# What makes a nanobody suit TrmO? A question-and-answer tutorial

Target, the bacterial tRNA methyltransferase TrmO: MDDRVFEIFPVGFVRKRRGNVKIEISKPFLEGLEGIEAFSQIIVLWWFDRNDSPDKRSILKVHPMGDKSNPLRGVFATRSPVRPNLLGLSVCRLLDIRGSVLKLDAIDAFDGTPVIDIKPCSTEEGEMIGKRLA

Starting nanobody, the first template, with residues numbered sequentially along the chain: QVQLQESGGGLVQAGGSLRLSCAASGSTSRILITGWYRQAPGKEREQVAGINSFGETEYADSVKGRFTISRDNDTVYLQMNSLKPEDTAVYYCAATLSTLFSDSTNNRYWGQGTQVTVSS

Folding the sequences together gives this model.
Amino acid sequence: MDDRVFEIFPVGFVRKRRGNVKIEISKPFLEGLEGIEAFSQIIVLWWFDRNDSPDKRSILKVHPMGDKSNPLRGVFATRSPVRPNLLGLSVCRLLDIRGSVLKLDAIDAFDGTPVIDIKPCSTEEGEMIGKRLA
Amino acid sequence: QVQLQESGGGLVQAGGSLRLSCAASGSTSRILITGWYRQAPGKEREQVAGINSFGETEYADSVKGRFTISRDNDTVYLQMNSLKPEDTAVYYCAATLSTLFSDSTNNRYWGQGTQVTVSS
Repeated sequence: MDDRVFEIFPVGFVRKRRGNVKIEISKPFLEGLEGIEAFSQIIVLWWFDRNDSPDKRSILKVHPMGDKSNPLRGVFATRSPVRPNLLGLSVCRLLDIRGSVLKLDAIDAFDGTPVIDIKPCSTEEGEMIGKRLA
Repeated sequence: QVQLQESGGGLVQAGGSLRLSCAASGSTSRILITGWYRQAPGKEREQVAGINSFGETEYADSVKGRFTISRDNDTVYLQMNSLKPEDTAVYYCAATLSTLFSDSTNNRYWGQGTQVTVSS
């Protein structure tokens, strides 16, 4: 029971072209966007696919900001992309929605990054979550 | 609200190396991605490397294995090795910022550019 493995899969992908930042939602999941236009901010959960190797996923302690002069911390006390489950989290301004495409102000994930999930958030939630941690 | 200052450009022989620096000041905690771009005469500006707030990096295919982007505090570096004449361009640093805590719609800031010339 405690050794269960759960499957996750992309529901969309980050697209960046000529300064435009978008998430394109894959066809099977389009109905999941219904009602999202009521929100001006969203939480985007995405995958650190550039760190998806067994050696990086086994690391439980890091130096914050990659600075070895900082004391080691457990990865759960950081937002390090090196961690057992490679979930990235960004708070983004939702500028427009057209069909399968969410237009954003910006996101720190690169072009082609898999998006795992999207949740709405209030402005107050976005400010708390979006603040940088050391 | 962010100022970017590039340095490290110059003239170098093919096969040589240069290290570019991009020092950021101002609202640097809002930076989501810092990138190096280049523009050769008569060509469109292209991204050659990027580093995000998490320290992940990306590279254009034309520079993979030769260029390395890195960050130390508010300074981003581009180490350019095995330089080729086709790397000749003006190199620009650019930062993309979050707009979540600002009414500003301007979320991208550029440096002035630094010339890199690779002689054959």

Every structure and every binding outcome here is computed; none has been measured.

## Isoleucine at 32, tyrosine at 100

Q: True or false: a candidate with isoleucine in place of Leu32 (CDR1) and tyrosine in place of Leu100 (CDR3) is predicted to outbind the template.

A: False; it is predicted to bind far worse, so the template stays. Leu32 packs against the target's Ala106, Ile107 and Asp108, and Leu100 against its Gln41, Val91 and Arg93. The candidate's predicted pose is too uncertain to show what replaces those contacts, or which substitution matters more.

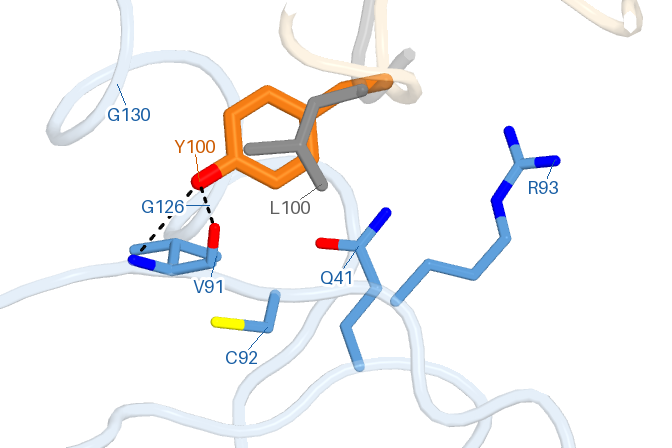
Tyrosine (orange) in place of Leu100 (gray), with the target's Gln41, Val91, Cys92, Arg93, Gly126 and Gly130 in blue. Only one of the repeated predictions is pictured each time, with dashes for its possible hydrogen bonds; the discussion ignores those that don't recur across predictions.

## Proline at 33, aspartate at 98

Q: I only have budget for candidates predicted to improve binding. Does proline in place of Ile33 (CDR1) with aspartate in place of Ser98 (CDR3) qualify?

A: It doesn't; predicted binding drops sharply, and the template is unchanged. Ile33 packs on the target's Asp108 and Phe110, while Ser98 only grazes its Asp105. Aspartate there would put like charges near each other, a possible handicap, but no reliable pose confirms it and proline may share the blame.

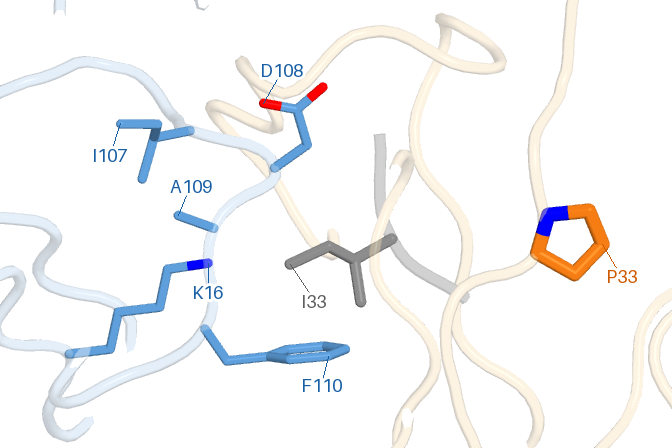
Proline in place of Ile33, laid onto the earlier design's pose, near the target's Lys16, Ile107, Asp108, Ala109 and Phe110.

## Valine at 33, aspartate at 56

Q: What is the expected affinity change for valine in place of Ile33 (CDR1) plus aspartate in place of Glu56 (CDR2)?

A: A decrease, so the template holds. Valine keeps the target's Asp108 but loses Phe110. Asp56 keeps the hydrogen bond to the target's Asn51 and the contact with Pro81, trading Phe48 for Phe110. Elsewhere, the binder's Phe54 loses Pro81 and Ser102 loses its backbone hydrogen bond to Arg93. Both new side chains are shorter, which probably costs contact, though their effects can't be separated.

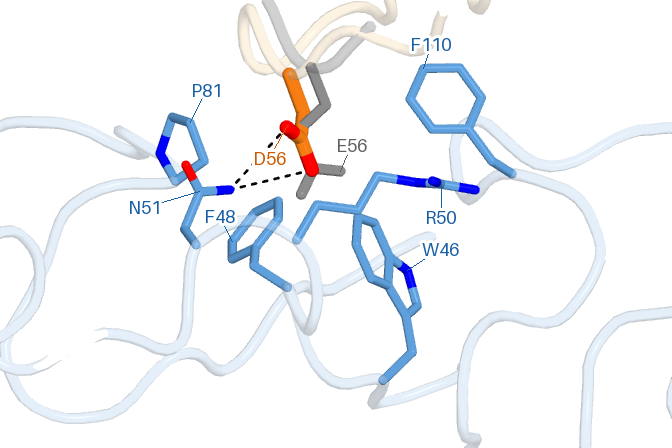
Aspartate in place of Glu56, with the target's Trp46, Phe48, Arg50, Asn51, Pro81 and Phe110.

## Tryptophan at 99

Q: Should tryptophan in place of Thr99, in CDR3, be avoided?

A: Yes, predicted binding falls a long way, and the template remains. Thr99 makes hydrogen bonds to the target's Arg93 and Asp105 with both its backbone and its side chain. Tryptophan is much bulkier and lacks the hydroxyl, so it probably can't take threonine's place, though the candidate's pose is too uncertain to show how it fails.

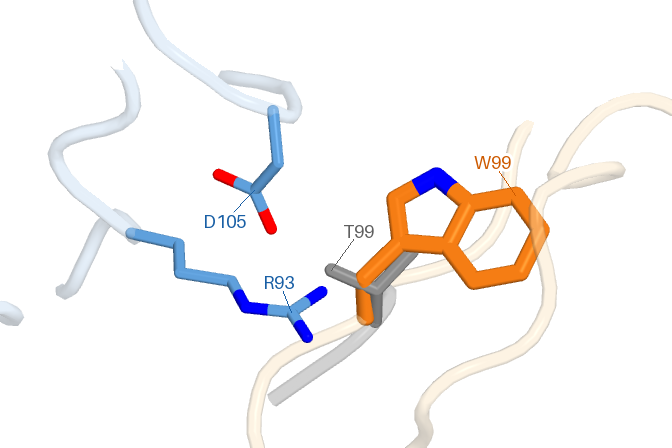
Tryptophan in place of Thr99, beside the target's Arg93 and Asp105.

## Tyrosine at 100

Q: Describe how a candidate with only tyrosine in place of Leu100 (CDR3) is predicted to bind, compared with the template.

A: It is predicted to bind more weakly, and the template is kept. Leucine packs on the target's Gln41, Val91 and Arg93. Tyrosine keeps Gln41 but swaps the other two for Gly126 and Glu127. Losing greasy Val91 for charged Glu127 probably suits the site less well.

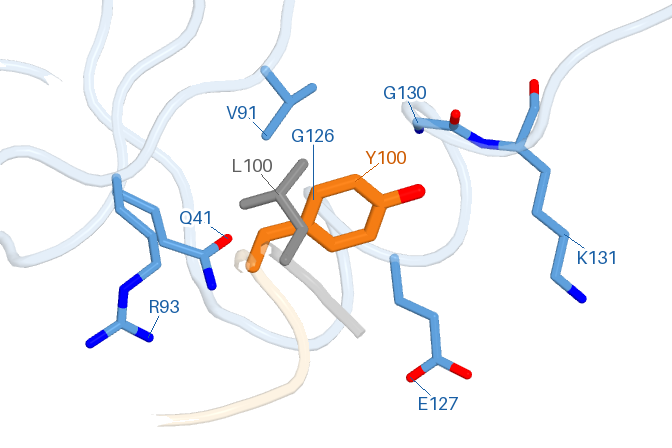
Tyrosine in place of Leu100, with the target's Gln41, Val91, Arg93, Gly126, Glu127, Gly130 and Lys131.

## Glutamate at 96

Q: True or false: glutamate in place of Thr96, at the start of CDR3, is predicted to outperform the template.

A: True; it is predicted to bind better, and it becomes the new template. Thr96 makes only slight contact with the target's Ala106. Glu96 packs there, forms a salt bridge with the target's Lys16 and hydrogen-bonds to the backbone of Ile107. The likely gain is a negative charge meeting a positive one.

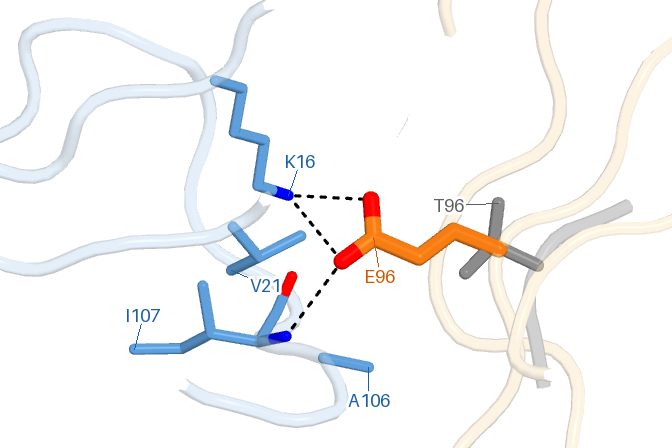
Glutamate in place of Thr96, with the target's Lys16, Val21, Ala106 and Ile107.

## Tyrosine at 33, tryptophan at 52

Q: With a budget only for predicted improvements, would you fund tyrosine in place of Ile33 (CDR1) and tryptophan in place of Asn52 (CDR2)?

A: No; predicted binding is far worse, and the Glu96 template stands. Ile33 packs on the target's Asp108 and Phe110; Asn52 hydrogen-bonds to the backbone of Asp108 and packs on Phe110. Two much larger side chains may crowd this spot, but the pose is unreliable and the pair can't be untangled.

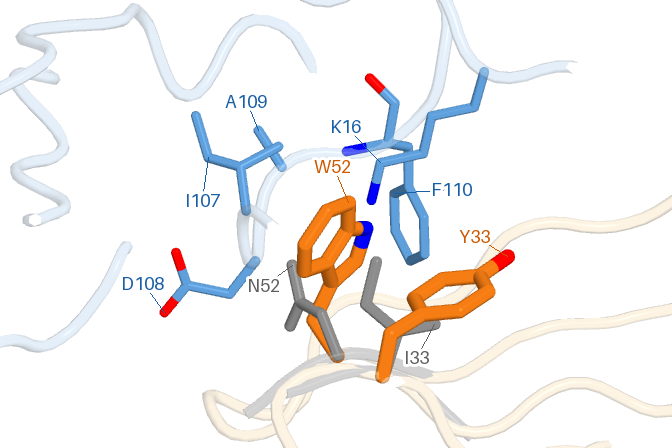
Tryptophan in place of Asn52 and tyrosine in place of Ile33, laid onto the earlier design's pose, near the target's Lys16, Ile107, Asp108, Ala109 and Phe110.

## Histidine at 32, histidine at 107

Q: What affinity change is expected from histidine in place of both Leu32 (CDR1) and Asn107 (CDR3)?

A: A large decrease; the template is not replaced. His32 still packs on the target's Ala106, Ile107 and Asp108. His107 packs on Asp105 but loses asparagine's hydrogen bond to that residue's backbone. Nearby, the binder's Glu96 loses its contacts with Ala106 and Ile107, and Thr99 its packing on Asp105. The losses fit the outcome, but don't say which histidine causes them.

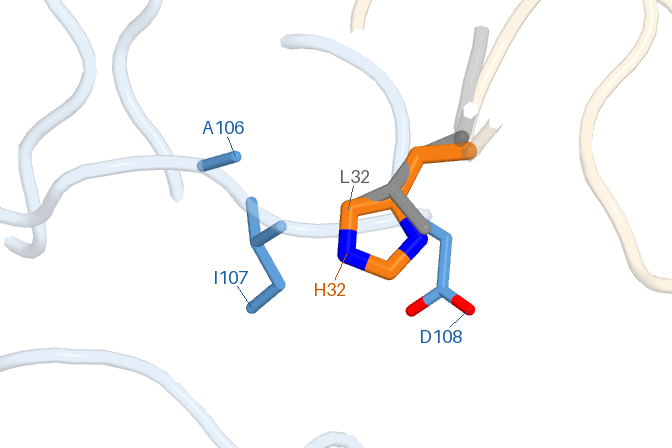
Histidine in place of Leu32, with the target's Ala106, Ile107 and Asp108.

## Alanine at 32, tyrosine at 54

Q: Should alanine in place of Leu32 (CDR1) combined with tyrosine in place of Phe54 (CDR2) be avoided?

A: No, the pair is predicted to improve binding and becomes the template. Ala32 keeps only the target's Asp108, giving up Ala106 and Ile107. Tyr54 retains all of phenylalanine's packing, on Trp46, Phe48, Arg79, Pro81 and Asp108, and adds a hydrogen bond to the backbone of Leu89. Glu96 also reaches Val21. Tyrosine's added hydroxyl is a plausible source of the gain, but the two substitutions were not tested apart.

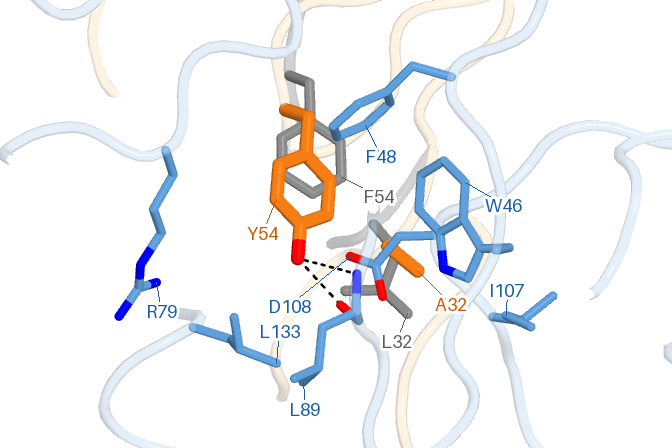
Tyrosine in place of Phe54 and alanine in place of Leu32, with the target's Trp46, Phe48, Arg79, Leu89, Ile107, Asp108 and Leu133.

## Phenylalanine at 30, tryptophan at 102

Q: How is a candidate with phenylalanine in place of Arg30 (CDR1) and tryptophan in place of Ser102 (CDR3) predicted to bind, relative to the template?

A: More weakly, so the template carries on. Arg30 forms a salt bridge with the target's Asp108 and packs on Leu133 and Ala134; Phe30 merely brushes Arg132. Trp102 gains a backbone hydrogen bond to Arg93, which evidently isn't enough. Phenylalanine has no charge to offer Asp108, a likely part of the loss.

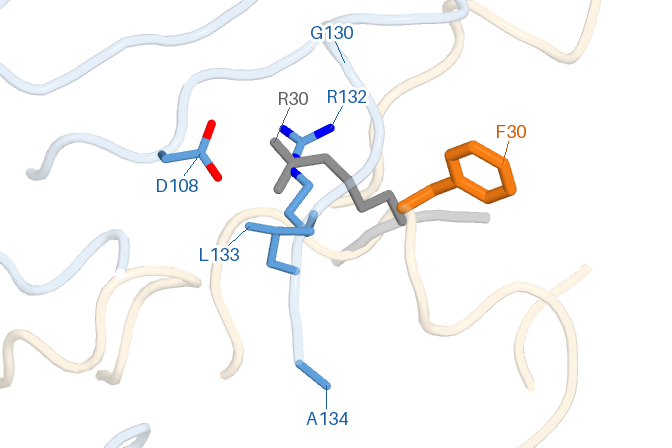
Phenylalanine in place of Arg30, with the target's Asp108, Gly130, Arg132, Leu133 and Ala134.

## Histidine at 54

Q: True or false: histidine in place of Tyr54 (CDR2) is predicted to outbind the template.

A: False; it is predicted to bind worse, and Tyr54 stays. Histidine still packs on the target's Trp46, Phe48 and Pro81, and it hydrogen-bonds to Asp108 and to the backbone of Arg79. It loses the bond to Leu89's backbone and the packing on Arg79 and Asp108. A smaller, more polar ring probably fills this largely greasy patch less well.

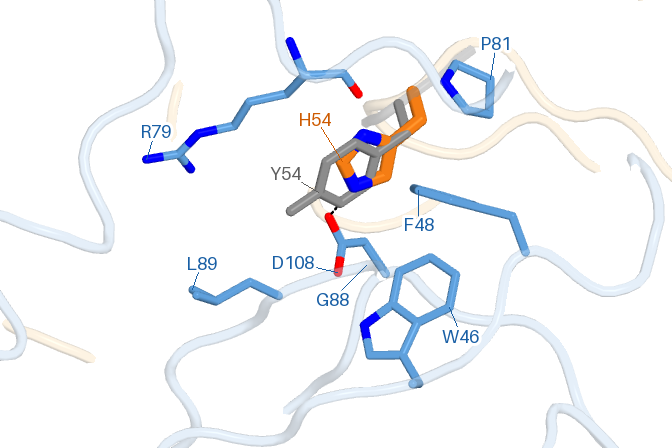
Histidine in place of Tyr54, with the target's Trp46, Phe48, Arg79, Pro81, Gly88, Leu89 and Asp108.

## Glutamine at 50, histidine at 58

Q: Does glutamine in place of Gly50 plus histidine in place of Glu58, both in the CDR2 region, qualify for a budget reserved for predicted gains?

A: It doesn't; predicted binding goes down and the template is retained. Gln50 packs on the target's Phe110, which Gly50 scarcely meets. His58 also packs on Phe110, but replaces glutamate's salt bridge to Arg50 with a hydrogen bond. Losing the negative charge opposite arginine probably hurts, though glutamine's share is unknown.

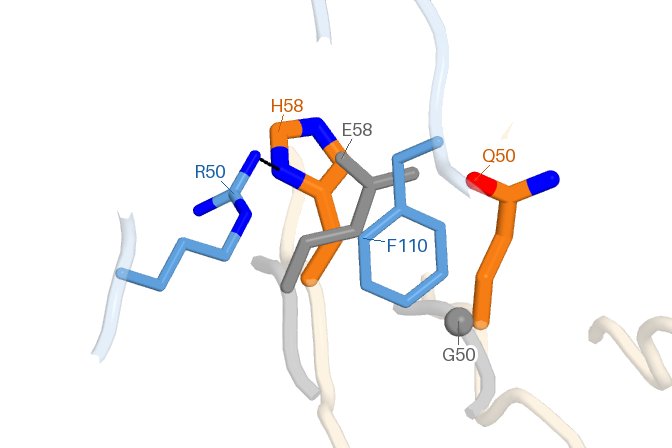
Histidine in place of Glu58 and glutamine in place of Gly50, with the target's Arg50 and Phe110.

## Glycine at 98

Q: What is the expected affinity change for glycine in place of Ser98, in CDR3?

A: A decrease, leaving the template in place. Serine and glycine alike make only marginal contact with the target's Asp105 and Ala106, so the contacts don't explain this result.

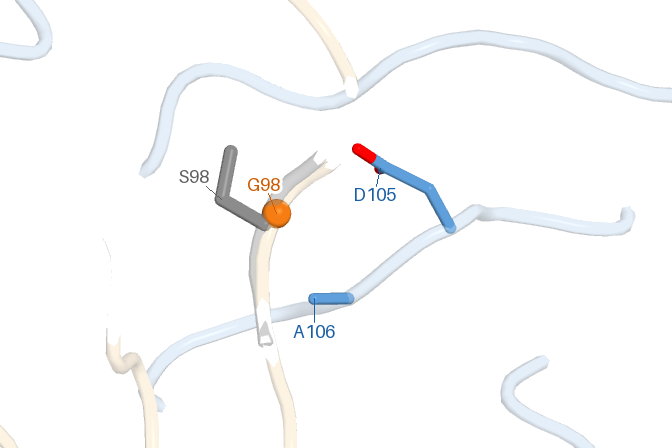
Glycine in place of Ser98, near the target's Asp105 and Ala106.

## Glutamine at 56, lysine at 98

Q: Should glutamine in place of Glu56 (CDR2) with lysine in place of Ser98 (CDR3) be avoided?

A: Yes, predicted binding drops steeply; the template survives. Glu56 hydrogen-bonds to the target's Asn51 and packs on Phe48, Pro81 and Phe110, whereas Ser98 is peripheral. Without a dependable pose, neither the cause nor the responsible substitution can be identified.

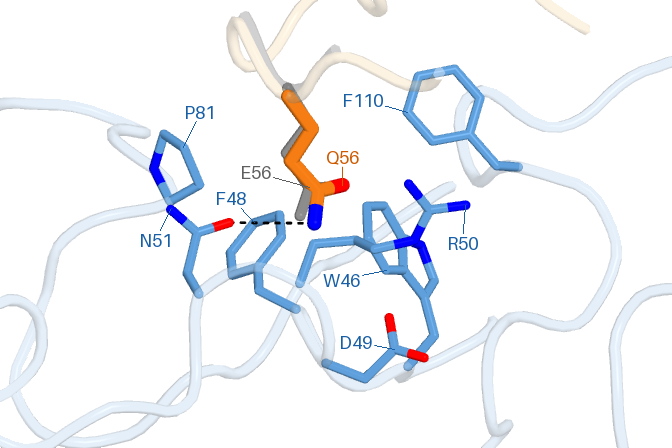
Glutamine in place of Glu56, with the target's Trp46, Phe48, Asp49, Arg50, Asn51, Pro81 and Phe110.

## Lysine at 99

Q: Describe the predicted binding of a candidate with lysine in place of Thr99 (CDR3), compared with the template.

A: It is far weaker, so Thr99 remains. Lysine keeps the backbone hydrogen bonds to the target's Arg93 and Asp105 and still packs on Asp105, but the side-chain hydrogen bond to Asp105 is gone. Leu100 gains contact with Cys92. As with tryptophan, a larger side chain without threonine's hydroxyl probably fits poorly.

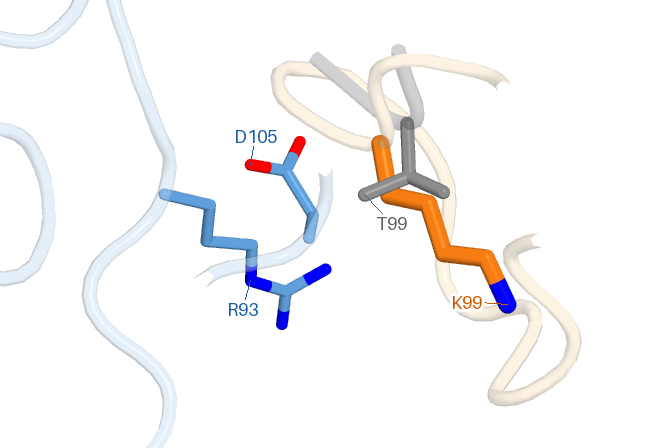
Lysine in place of Thr99, beside the target's Arg93 and Asp105.

## Histidine at 54, glycine at 98

Q: True or false: joining histidine in place of Tyr54 (CDR2) with glycine in place of Ser98 (CDR3) is predicted to beat the template.

A: False; the pair is predicted to be far worse, and the template stays. Each substitution alone is also predicted to weaken binding. Tyr54 supplies broad packing and the Leu89 backbone bond, while Ser98 touches little. The pose is too uncertain to show why the combination falls so far.

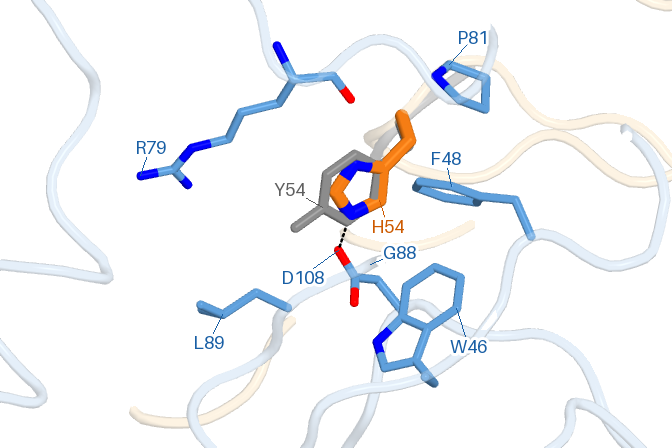
Histidine in place of Tyr54, with the target's Trp46, Phe48, Arg79, Pro81, Gly88, Leu89 and Asp108.

## Histidine at 101

Q: If only predicted improvements are funded, does histidine in place of Phe101 (CDR3) make the cut?

A: It doesn't; predicted binding is about the same, and the template is kept. Phenylalanine packs on the target's Glu127, Gly130 and Lys131; histidine keeps Glu127 and picks up Thr123. Both are aromatic rings, which may be why the exchange costs little.

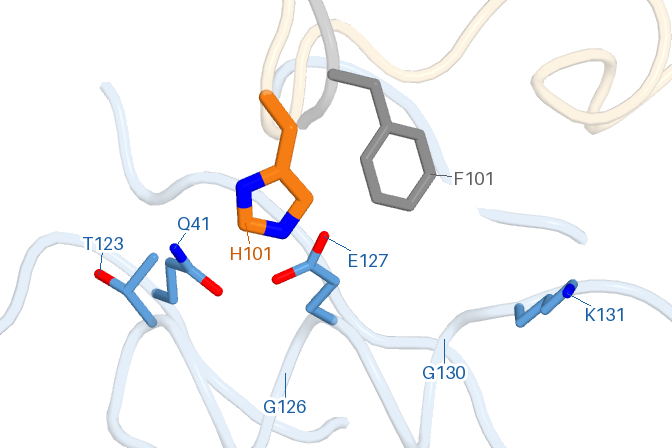
Histidine in place of Phe101, with the target's Gln41, Thr123, Gly126, Glu127, Gly130 and Lys131.

## Tyrosine at 50, tyrosine at 57

Q: What affinity change is expected for tyrosine in place of both Gly50 and Thr57, in the CDR2 region?

A: A large decrease, and the template is unchanged. Gly50 lies at the edge of the target's Phe110, and Thr57 at the edge of Arg50 and Phe110. Two bulky rings may not fit there, but no trustworthy pose shows it, and the substitutions weren't separated.

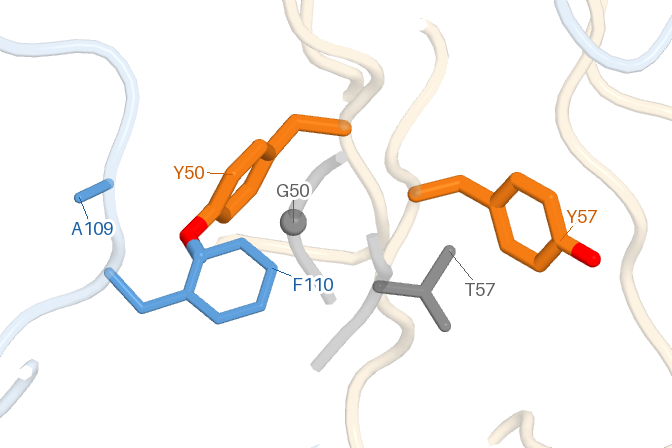
Tyrosine in place of Gly50 and of Thr57, near the target's Ala109 and Phe110.

## The final design

The best design carries glutamate at 96, alanine at 32 and tyrosine at 54. It is predicted to bind far better than the starting nanobody, with moderate confidence in the modelled interface.

Final sequence: QVQLQESGGGLVQAGGSLRLSCAASGSTSRIAITGWYRQAPGKEREQVAGINSYGETEYADSVKGRFTISRDNDTVYLQMNSLKPEDTAVYYCAAELSTLFSDSTNNRYWGQGTQVTVSS

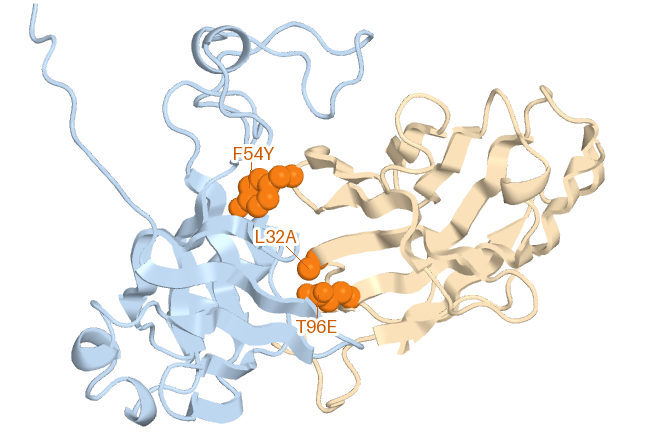
The whole final complex, target pale blue and binder pale orange, with side chains that differ from the start as orange spheres.

## What this target wants from a binder

The predictions favor matching charges. The clearest case is Glu96, tested alone, facing the target's Lys16. Glu58 opposite Arg50 and Arg30 opposite Asp108 look valuable too, though each was replaced only alongside another residue.

Position 54 favors a large aromatic side chain against Trp46, Phe48 and Pro81. Tyrosine is the best seen, although it arrived with Ala32; histidine is predicted to be worse. Position 100 favors leucine over tyrosine, beside Val91. Position 101 is more forgiving, with phenylalanine and histidine about equal.

Position 99 wants threonine, small and able to hydrogen-bond to Asp105: tryptophan and lysine, each tested alone, are both predicted to be far worse. Serine at 98 is favored over glycine for reasons the contacts don't reveal.

Other lessons are tentative because substitutions came in pairs. Keeping Ile33, Asn52, Glu56 and Asn107 is the safer choice, since every pair that altered them lost predicted binding. Bulk at positions 50 and 57 also looks risky. Above all, extra contacts are no guarantee: His54 gains hydrogen bonds and is still predicted to bind worse.